Side-chain substitutions in a minibinder against a Bet V I allergen

The target was a Bet V I allergen from Sordariomycetes.

Target sequence: MDKEKTHEVVRVIDAPVSEVWAIISAFGSERLWFPGVVKSSLDGFGIGAVRTLTFDNGTVVHERLEVADPQTHTIRYLILDGVPNTTNPRGTLRPNGIEGDKTEFSWSGASDWTDPSFKPVLAGILDEMFKGCMDAVAQKLK

Starting minibinder, 76 residues: MKKEKYYKKVIKFLLYVDFGSIFVTILFLLQLVKTGEISARELIDFLEEKKKKNGGKFKKLFDAVIDYLKNKIKKQ

The two are predicted to dock like this:
């Protein structure tokens, strides 16, 4: 049962998809690229593993890996800590190679809702977060 | 009491931290409002002050969260 997307950002990255994939699929190494992450680790192997992200203000986030498919370049994760006014909040990353050794990089969030009036607010938060993270990936690959 | 003082210290500290984690911070603080650990007014005040310190960066995001919280207060 697929959930409707809360928000999706699509950006073109001036780098081959193999390089974008190498960054985003390095689970446990997010401190090397993810803005604001100062510690990162991975507990477990493959699908079901949980990454822990510690941010520069001390906030800690735990995410369970549900999809990591190198053939479709798809990553999906469940945010175990939850997101306000949602149930089972998930993120999906999907870079796709396009002409000119560039990548069309999609990042989306989806969830069920306990308070759907929050949806536009969360979409705005995700818009800024996803754009900032995509900029960080692009910068890393320059 | 101890929890309440802790969260007030956390809120005050978060006014001064870098923007890299602000989105995670906002989501965390919204959760505290939902659980009653802090009030919606306290979070509104935090967001107004953070908006000023950001020099207008992310204004639309701060305004959207503030408006959401104000609407919850008006429902009383």
């Amino acid at each position: 049962m697929d959930k409707e997307k809360t928000h999706e950002v699509v950006r073109v990255i001036d780098a081959p998809v193999s390089e974008v994939w190498a960054i985003i699929s390095a689970f446990g190494s997010e401190r090397l690229w993810f803005p604001g992450v100062v510690k990162s680790s991975l507990d477990g192997f493959g699908i079901g593993a949980v990454r822990t992200l510690t941010f520069d203000n001390g906030t800690v986030v735990h995410e369970r890996l549900e999809v990591a498919d190198p053939q479709t370049h798809t990553i999906r994760y469940l945010i175990l800590d939850g997101v306000p006014n949602t149930t089972n909040p998930r993120g999906t990353l999907r870079p796709n190679g396009i002409e000119g050794d560039k990548t069309e990089f999609s990042w989306s969030g989806a969830s069920d809702w306990t308070d759907p009036s929050f949806k536009p607010v969360l979409a705005g938060i995700l818009d800024e977060m996803f754009k900032g993270c995509m900029d960080a990936v692009a910068q890393k690959l320059k | 009491m101890k929890k309440e003082k802790y969260y007030k210290k956390v809120i005050k500290f978060l006014l001064y931290v870098d923007f890299g984690s602000i989105f995670v911070t906002i989501l965390f603080l919204l959760q505290l409002v939902k659980t009653g650990e802090i009030s919606a007014r306290e979070l509104i005040d935090f967001l107004e002050e953070k908006k000023k310190k950001n020099g207008g960066k992310f204004k639309k995001l701060f305004d959207a969260v503030i408006d959401y919280l104000k609407n919850k207060i008006k429902k009383q």

All structures and binding effects described here are computed estimates that would need to be confirmed by experiment.

The first mutant combined G20N, in a binder loop, with L61V, in helix 4. Predicted binding was greatly improved. Gly20 had only grazed target Pro35 and Asp56, whereas Asn20 rested against Pro35. The shorter Val61 traded leucine's packing on target Ile125 for light contact with Gly124, Ile125 and Glu128, and binder Ala64 replaced Tyr68 against target Val121. Better loop contact or a reseated helix 4 could have been responsible. This mutant became the current lead.

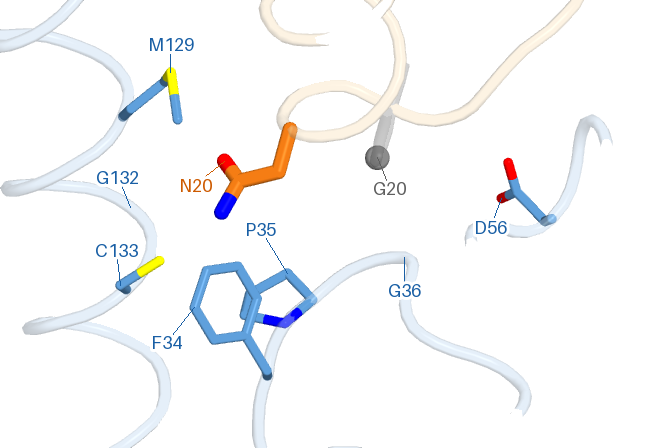
G20N near target Pro35, Gly36 and Asp56, with the old side chain in gray, the new in orange and target residues in blue. These views use one predicted model apiece and draw its polar contacts as dashes; the discussion ignores those that don't recur across predictions.

D18S in the loop was paired with F23S in helix 2, and the predicted effect was negative. Ser18 formed a hydrogen bond to target Asp56, which Asp18 had only brushed. However, Phe23 had spanned target Ile125, Glu128 and Met129, and serine reached only Met129. Losing the ring's broad nonpolar surface probably outweighed the new bond.

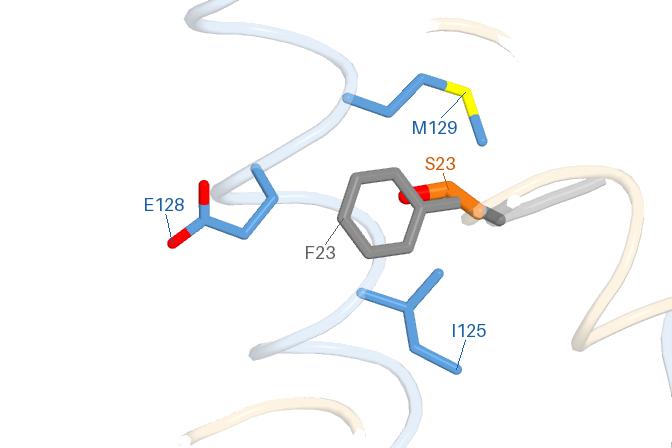
F23S beside target Ile125, Glu128 and Met129.

With D18Y and L27A, predicted binding was sharply reduced. No reliable bound arrangement emerged, so the new contacts could not be assessed. In the current lead, Leu27 of helix 2 lay against target Pro84, Phe118, Leu122 and Ile125. Alanine would probably leave this hydrophobic patch underfilled, although the bulky tyrosine in the loop may also have contributed.

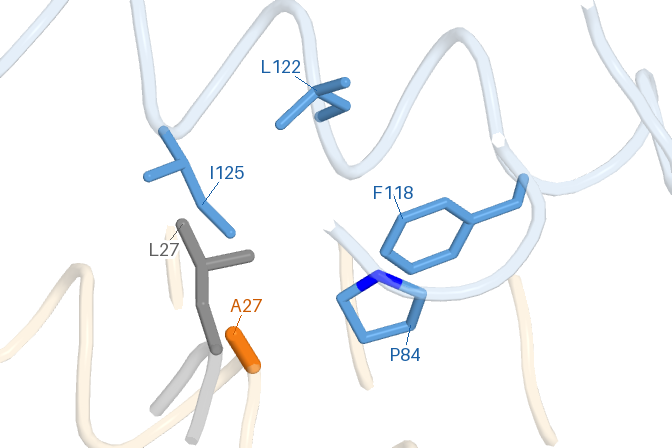
L27A with target Pro84, Phe118, Leu122 and Ile125.

V24A and L30F, both in helix 2, were expected to reduce affinity greatly. Again the binder could not be placed with confidence. Val24 had contacted target Phe55 and Thr59, and Leu30 had met Pro84 and Phe118. A cavity at one site, crowding at the other, or both could account for the result.

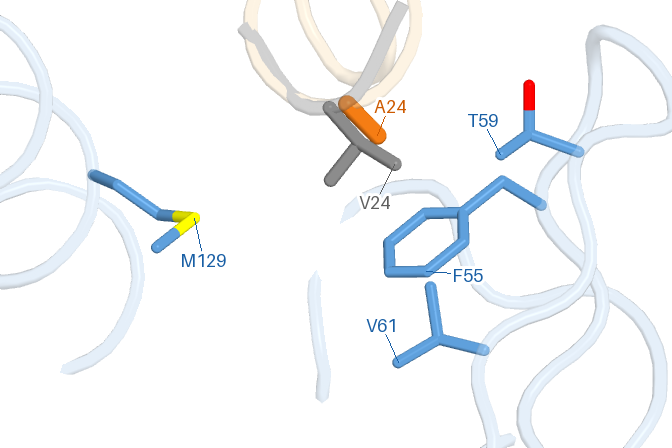
V24A near target Phe55 and Thr59.

The loop substitutions S21G and F58M had a strongly negative predicted effect. Ser21 had lain against target Phe55 and hydrogen-bonded to Asp56, while glycine only skimmed Phe55 and Asn57. Met58 did not maintain the phenylalanine's contact with target Glu128. Both sites thus lost their hold, and glycine may also have loosened its loop.

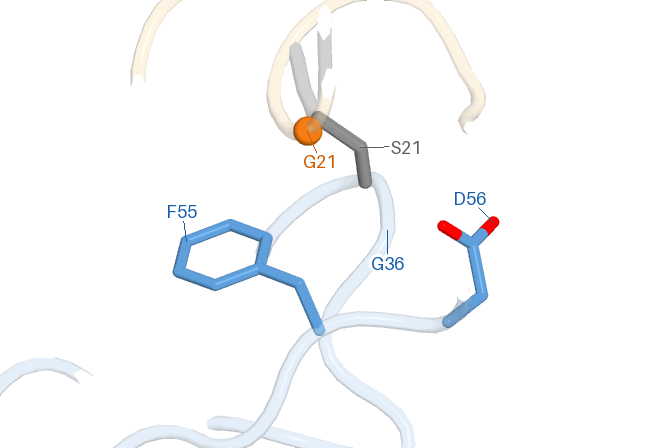
S21G with target Gly36, Phe55 and Asp56.

When N20F in the loop was combined with Y68F in helix 4, predicted binding was essentially unchanged. Phe20 kept the contact with target Pro35 and added Met129. Lacking a hydroxyl, Phe68 lost the hydrogen bonds to target Asn85 and Asp115, but it lay against Ser117 and Val121 as well as Phe118. Extra packing may have offset the missing bonds. The current lead was retained.

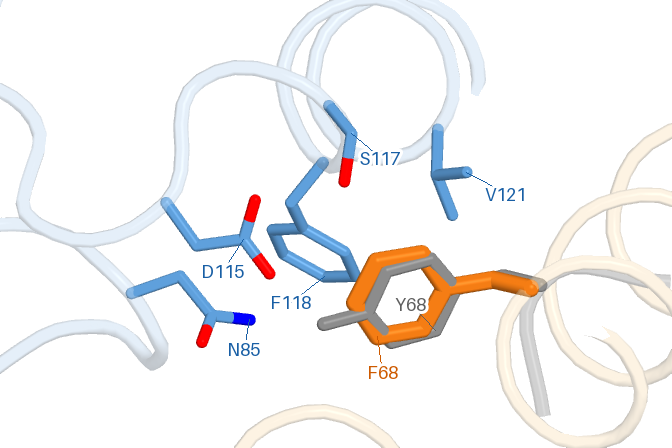
Y68F among target Asn85, Asp115, Ser117, Phe118 and Val121.

The mutant carrying D18K and L27I showed a large reduction in predicted binding. Lys18 made no persistent contact, despite the negative charge of nearby target Asp56. Of the patch that Leu27 had covered, Ile27 kept only target Ile125. Isoleucine is as large as leucine but branches closer to the backbone, which suggests that shape mattered here as well as hydrophobicity.

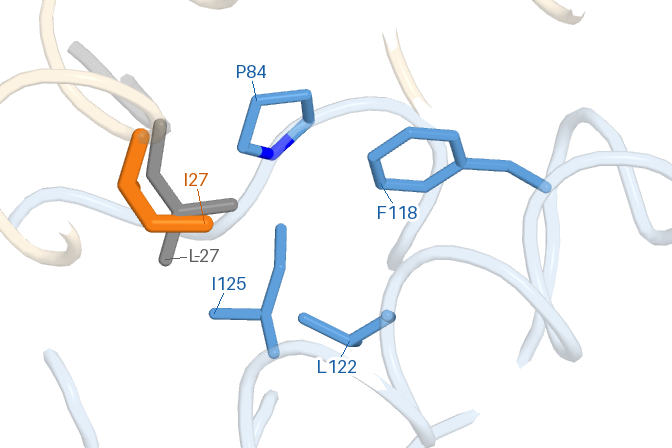
L27I with target Pro84, Phe118, Leu122 and Ile125.

A64L and V65T, neighbors in helix 4, were expected to enhance affinity. Both positions still touched target Val121, with leucine offering more nonpolar surface than alanine. Elsewhere, binder Val61 settled against target Gly124, Tyr68 gained Ser117, and Asn20 formed a backbone hydrogen bond to Asp56, although Leu27 lost Leu122. Helix 4 may have fitted the target's helix more closely. Both substitutions were carried forward in the current lead.

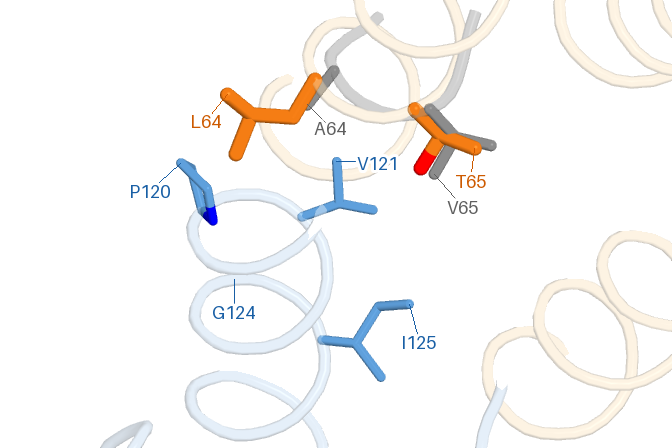
A64L and V65T facing target Pro120, Val121, Gly124 and Ile125.

Next came I26V in helix 2 together with Y68F, and predicted binding was much reduced. Position 26 barely reached target Ile125 with either side chain. Phe68 preserved the ring's packing but lost the bonds to target Asn85 and Asp115, and binder residues 20, 58 and 61 also shed contacts. Because Y68F had been tolerated alongside N20F, the hydroxyl alone may not explain so large a loss.

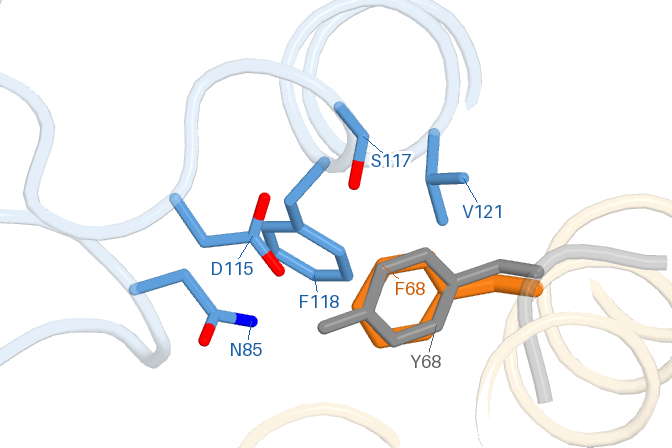
Y68F with target Asn85, Asp115 and Phe118.

For F23Y in helix 2 with L64N in helix 4, the predicted effect was strongly negative. Tyr23 kept the phenylalanine's target partners, Ile125, Glu128 and Met129. Asn64, in contrast, only grazed target Pro120 and Val121, and binder Phe58, Val61 and Thr65 lost contacts too. A polar amide probably suited this nonpolar surface poorly, though a cost from the added hydroxyl could not be excluded.

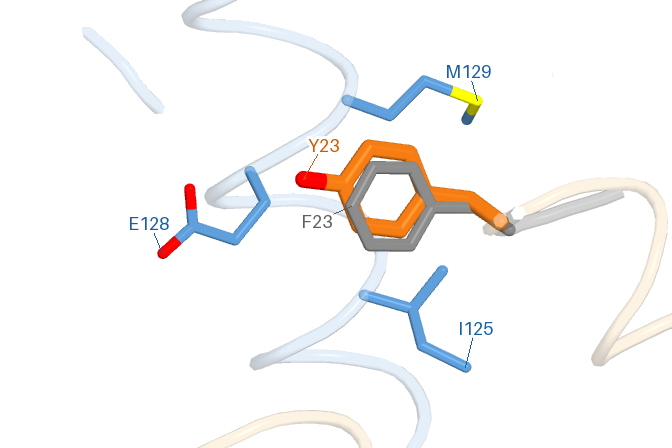
F23Y beside target Ile125, Glu128 and Met129.

L27Y and F58L together were expected to reduce affinity severely. The modelled complex was too uncertain to interpret. Tyrosine may have been too large for the space Leu27 occupied between target Pro84 and Ile125, and leucine may have replaced the Phe58 ring poorly against target Glu128.

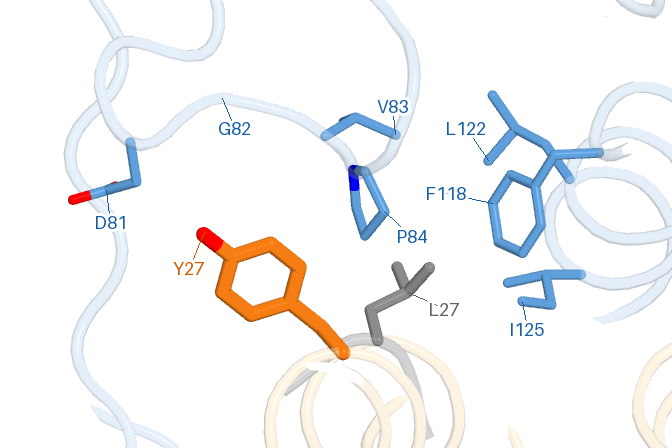
L27Y near target Pro84, Phe118, Leu122 and Ile125.

Y6R in helix 1 was combined with K34N in helix 2, and predicted binding was improved. Neither residue at position 6 touched the target consistently, and Asn34 hydrogen-bonded to target Asn85 as the lysine had. The backbone bond from binder Asn20 to target Asp56 disappeared, as did a salt bridge from binder Lys72 to target Asp115. These contacts did not explain the gain, although a short amide might bond with less loss of flexibility than lysine. This mutant became the current lead.

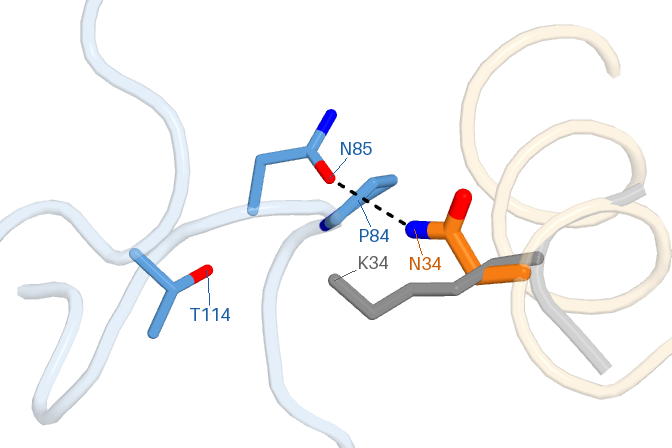
K34N beside target Pro84 and Asn85.

L64F and the reversion T65V, both in helix 4, had a large negative predicted effect. Both residues still met target Val121, and Phe64 also reached Gly124, while binder Ser21 lost its packing with target Asn57. The local contacts gave no clear explanation, but the larger ring may have shifted the binder.

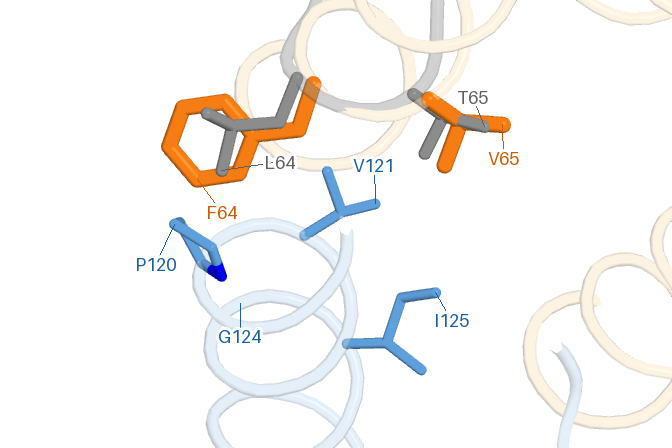
L64F and T65V facing target Pro120, Val121, Gly124 and Ile125.

D18S with L30V left predicted binding about the same. Ser18 again hydrogen-bonded to target Asp56, and Val30 retained leucine's contacts with Pro84 and Phe118. Binder Leu27 gained target Phe118 and Leu122, while Ser21 lost Phe55 and Gln31 lost Pro84. Gains and losses apparently balanced, and neither substitution was kept.

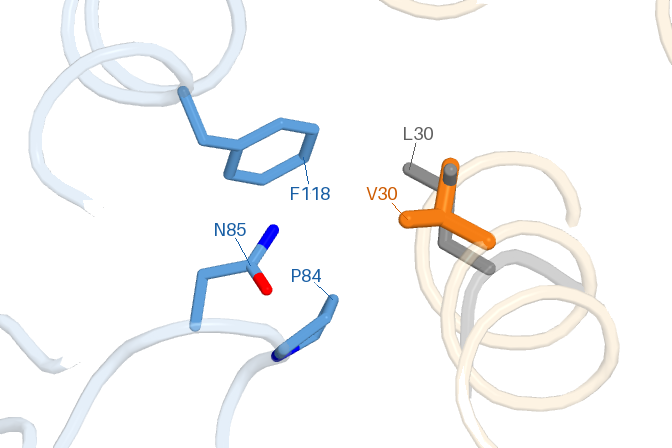
L30V with target Pro84, Asn85 and Phe118.

Pairing L30V with K2T, near the binder's N-terminus, made no appreciable difference to predicted binding. Position 2 had no lasting target contact before or after. Val30 again met target Pro84 and Phe118, with the same shifts at binder residues 21, 27 and 31. The two mutants suggested that position 30 tolerated a smaller aliphatic side chain.

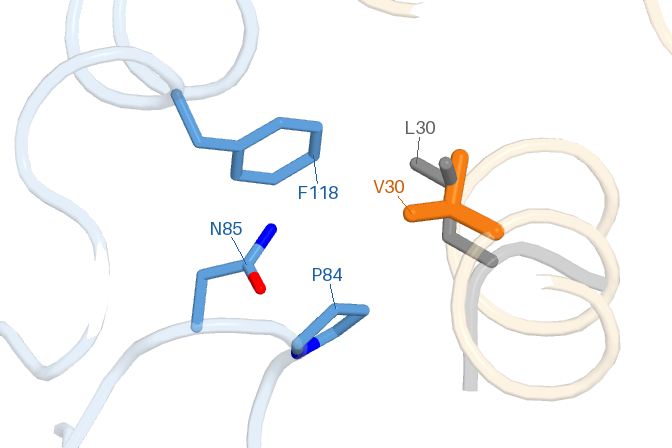
L30V beside target Pro84 and Phe118.

Predicted binding was reduced by F19N in the loop together with Y68L. Asn19 touched target Asp56, whereas Phe19 had made no stable contact. Leu68 kept target Ser117, Phe118 and Val121 but could not hydrogen-bond to Asn85 or Asp115, and binder Leu64 lost Val121. The added loop contact apparently did not make up for the weaker hold of helix 4.

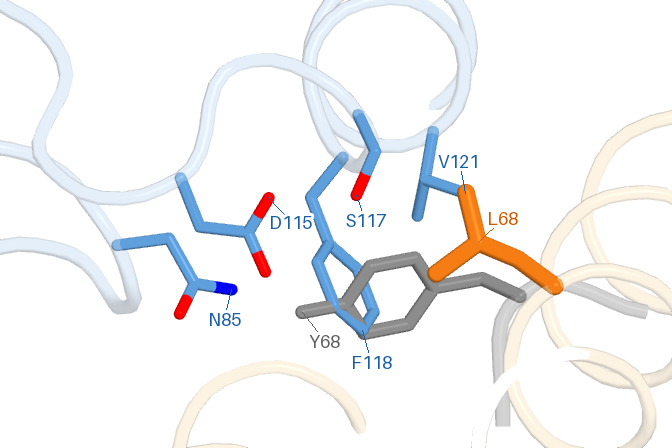
Y68L among target Asn85, Asp115, Ser117, Phe118 and Val121.

At the same positions, F19S and Y68M had a negative predicted effect. Ser19 hydrogen-bonded to target Asp56, and binder Lys72 regained its salt bridge with target Asp115. Met68 retained target Phe118 and Val121 but lost Ser117 and the tyrosine's hydrogen bonds. Tyrosine probably suited this mixed polar and nonpolar site better, although both mutants also removed Phe19, which may have supported the binder's fold.

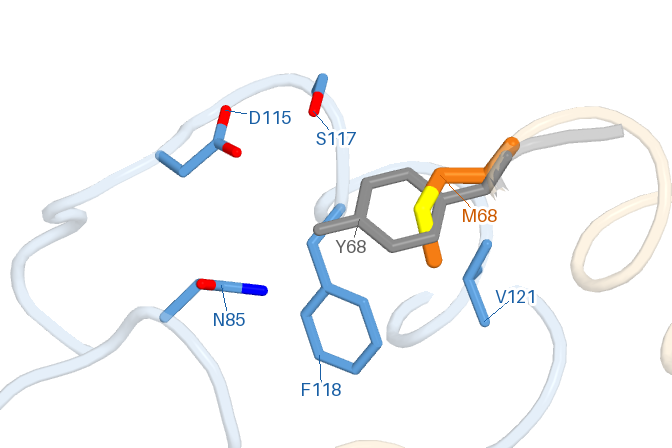
Y68M with target Asn85, Asp115, Phe118 and Val121.

L14Y in helix 1 and N34R in helix 2 were expected to reduce affinity substantially. Tyr14 made fuller contact with target Asn57 than leucine had, but Arg34 lost the hydrogen bond to target Asn85. Since both lysine and asparagine had made that bond, the bulky guanidinium group may have fitted poorly, though Tyr14 could have shared the cost.

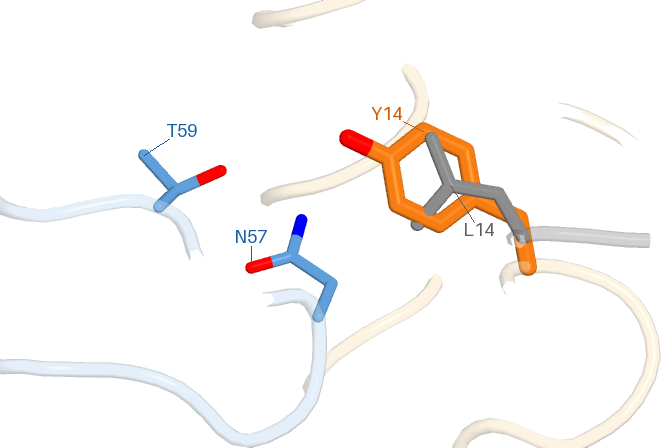
L14Y near target Asn57 and Thr59.

With L14F in helix 1 and Q31S in helix 2, predicted binding was effectively unchanged. Phe14 lost leucine's faint contact with target Asn57, and Ser31 only brushed Pro84, against which glutamine had rested. Binder Asn20 recovered its backbone bond to target Asp56. Both substituted positions appeared peripheral, and the current lead stood.

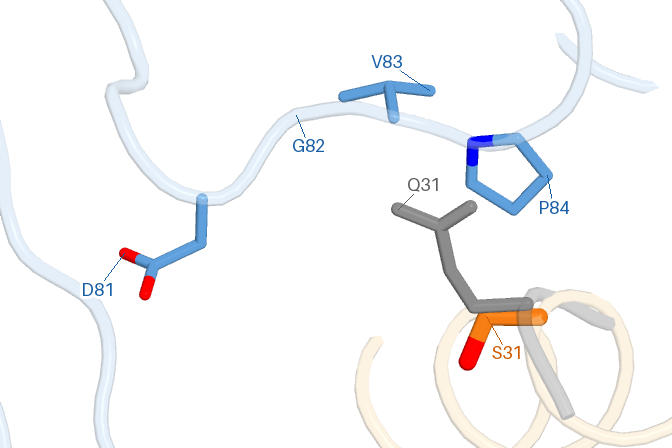
Q31S near target Gly82, Val83 and Pro84.

The best design carried Y6R, G20N, K34N, L61V, A64L and V65T. Its interface was modelled with confidence, and predicted binding was greatly improved over the starting design.

Final sequence: MKKEKRYKKVIKFLLYVDFNSIFVTILFLLQLVNTGEISARELIDFLEEKKKKNGGKFKKVFDLTIDYLKNKIKKQ

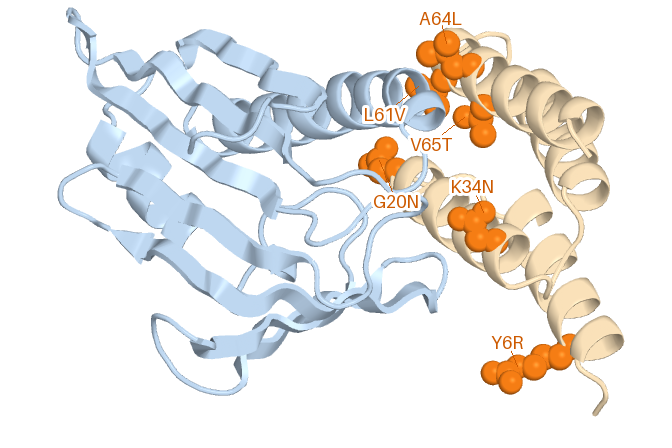
The final complex, with the target in pale blue, the binder in pale orange and side chains that differ from the start as orange spheres.

The predictions favored a closely fitted hydrophobic center, though the paired substitutions left individual contributions uncertain. On binder helix 2, this meant Phe23 across target Ile125, Glu128 and Met129, Val24 against Phe55 and Thr59, Leu27 between Pro84 and Ile125, and leucine or valine at position 30 against Pro84 and Phe118. Binder Phe58, Val61, Leu64 and Thr65 followed the target helix from Glu128 to Val121.

Around that center, the predictions favored neutral polar groups: binder Asn20 near target Pro35, Ser21 bonding to Asp56, Thr25 to Asn57, Asn34 to Asn85, and Tyr68 to Asn85 and Asp115 while its ring covered Phe118. Mutants that shrank positions 21, 23 or 24, replaced Leu27 or Phe58, put asparagine or phenylalanine at 64, arginine at 34, or a nonaromatic residue at 68 were all disfavored. Extra contacts with target Asp56 from positions 18 or 19 brought no predicted gain in any combination tried.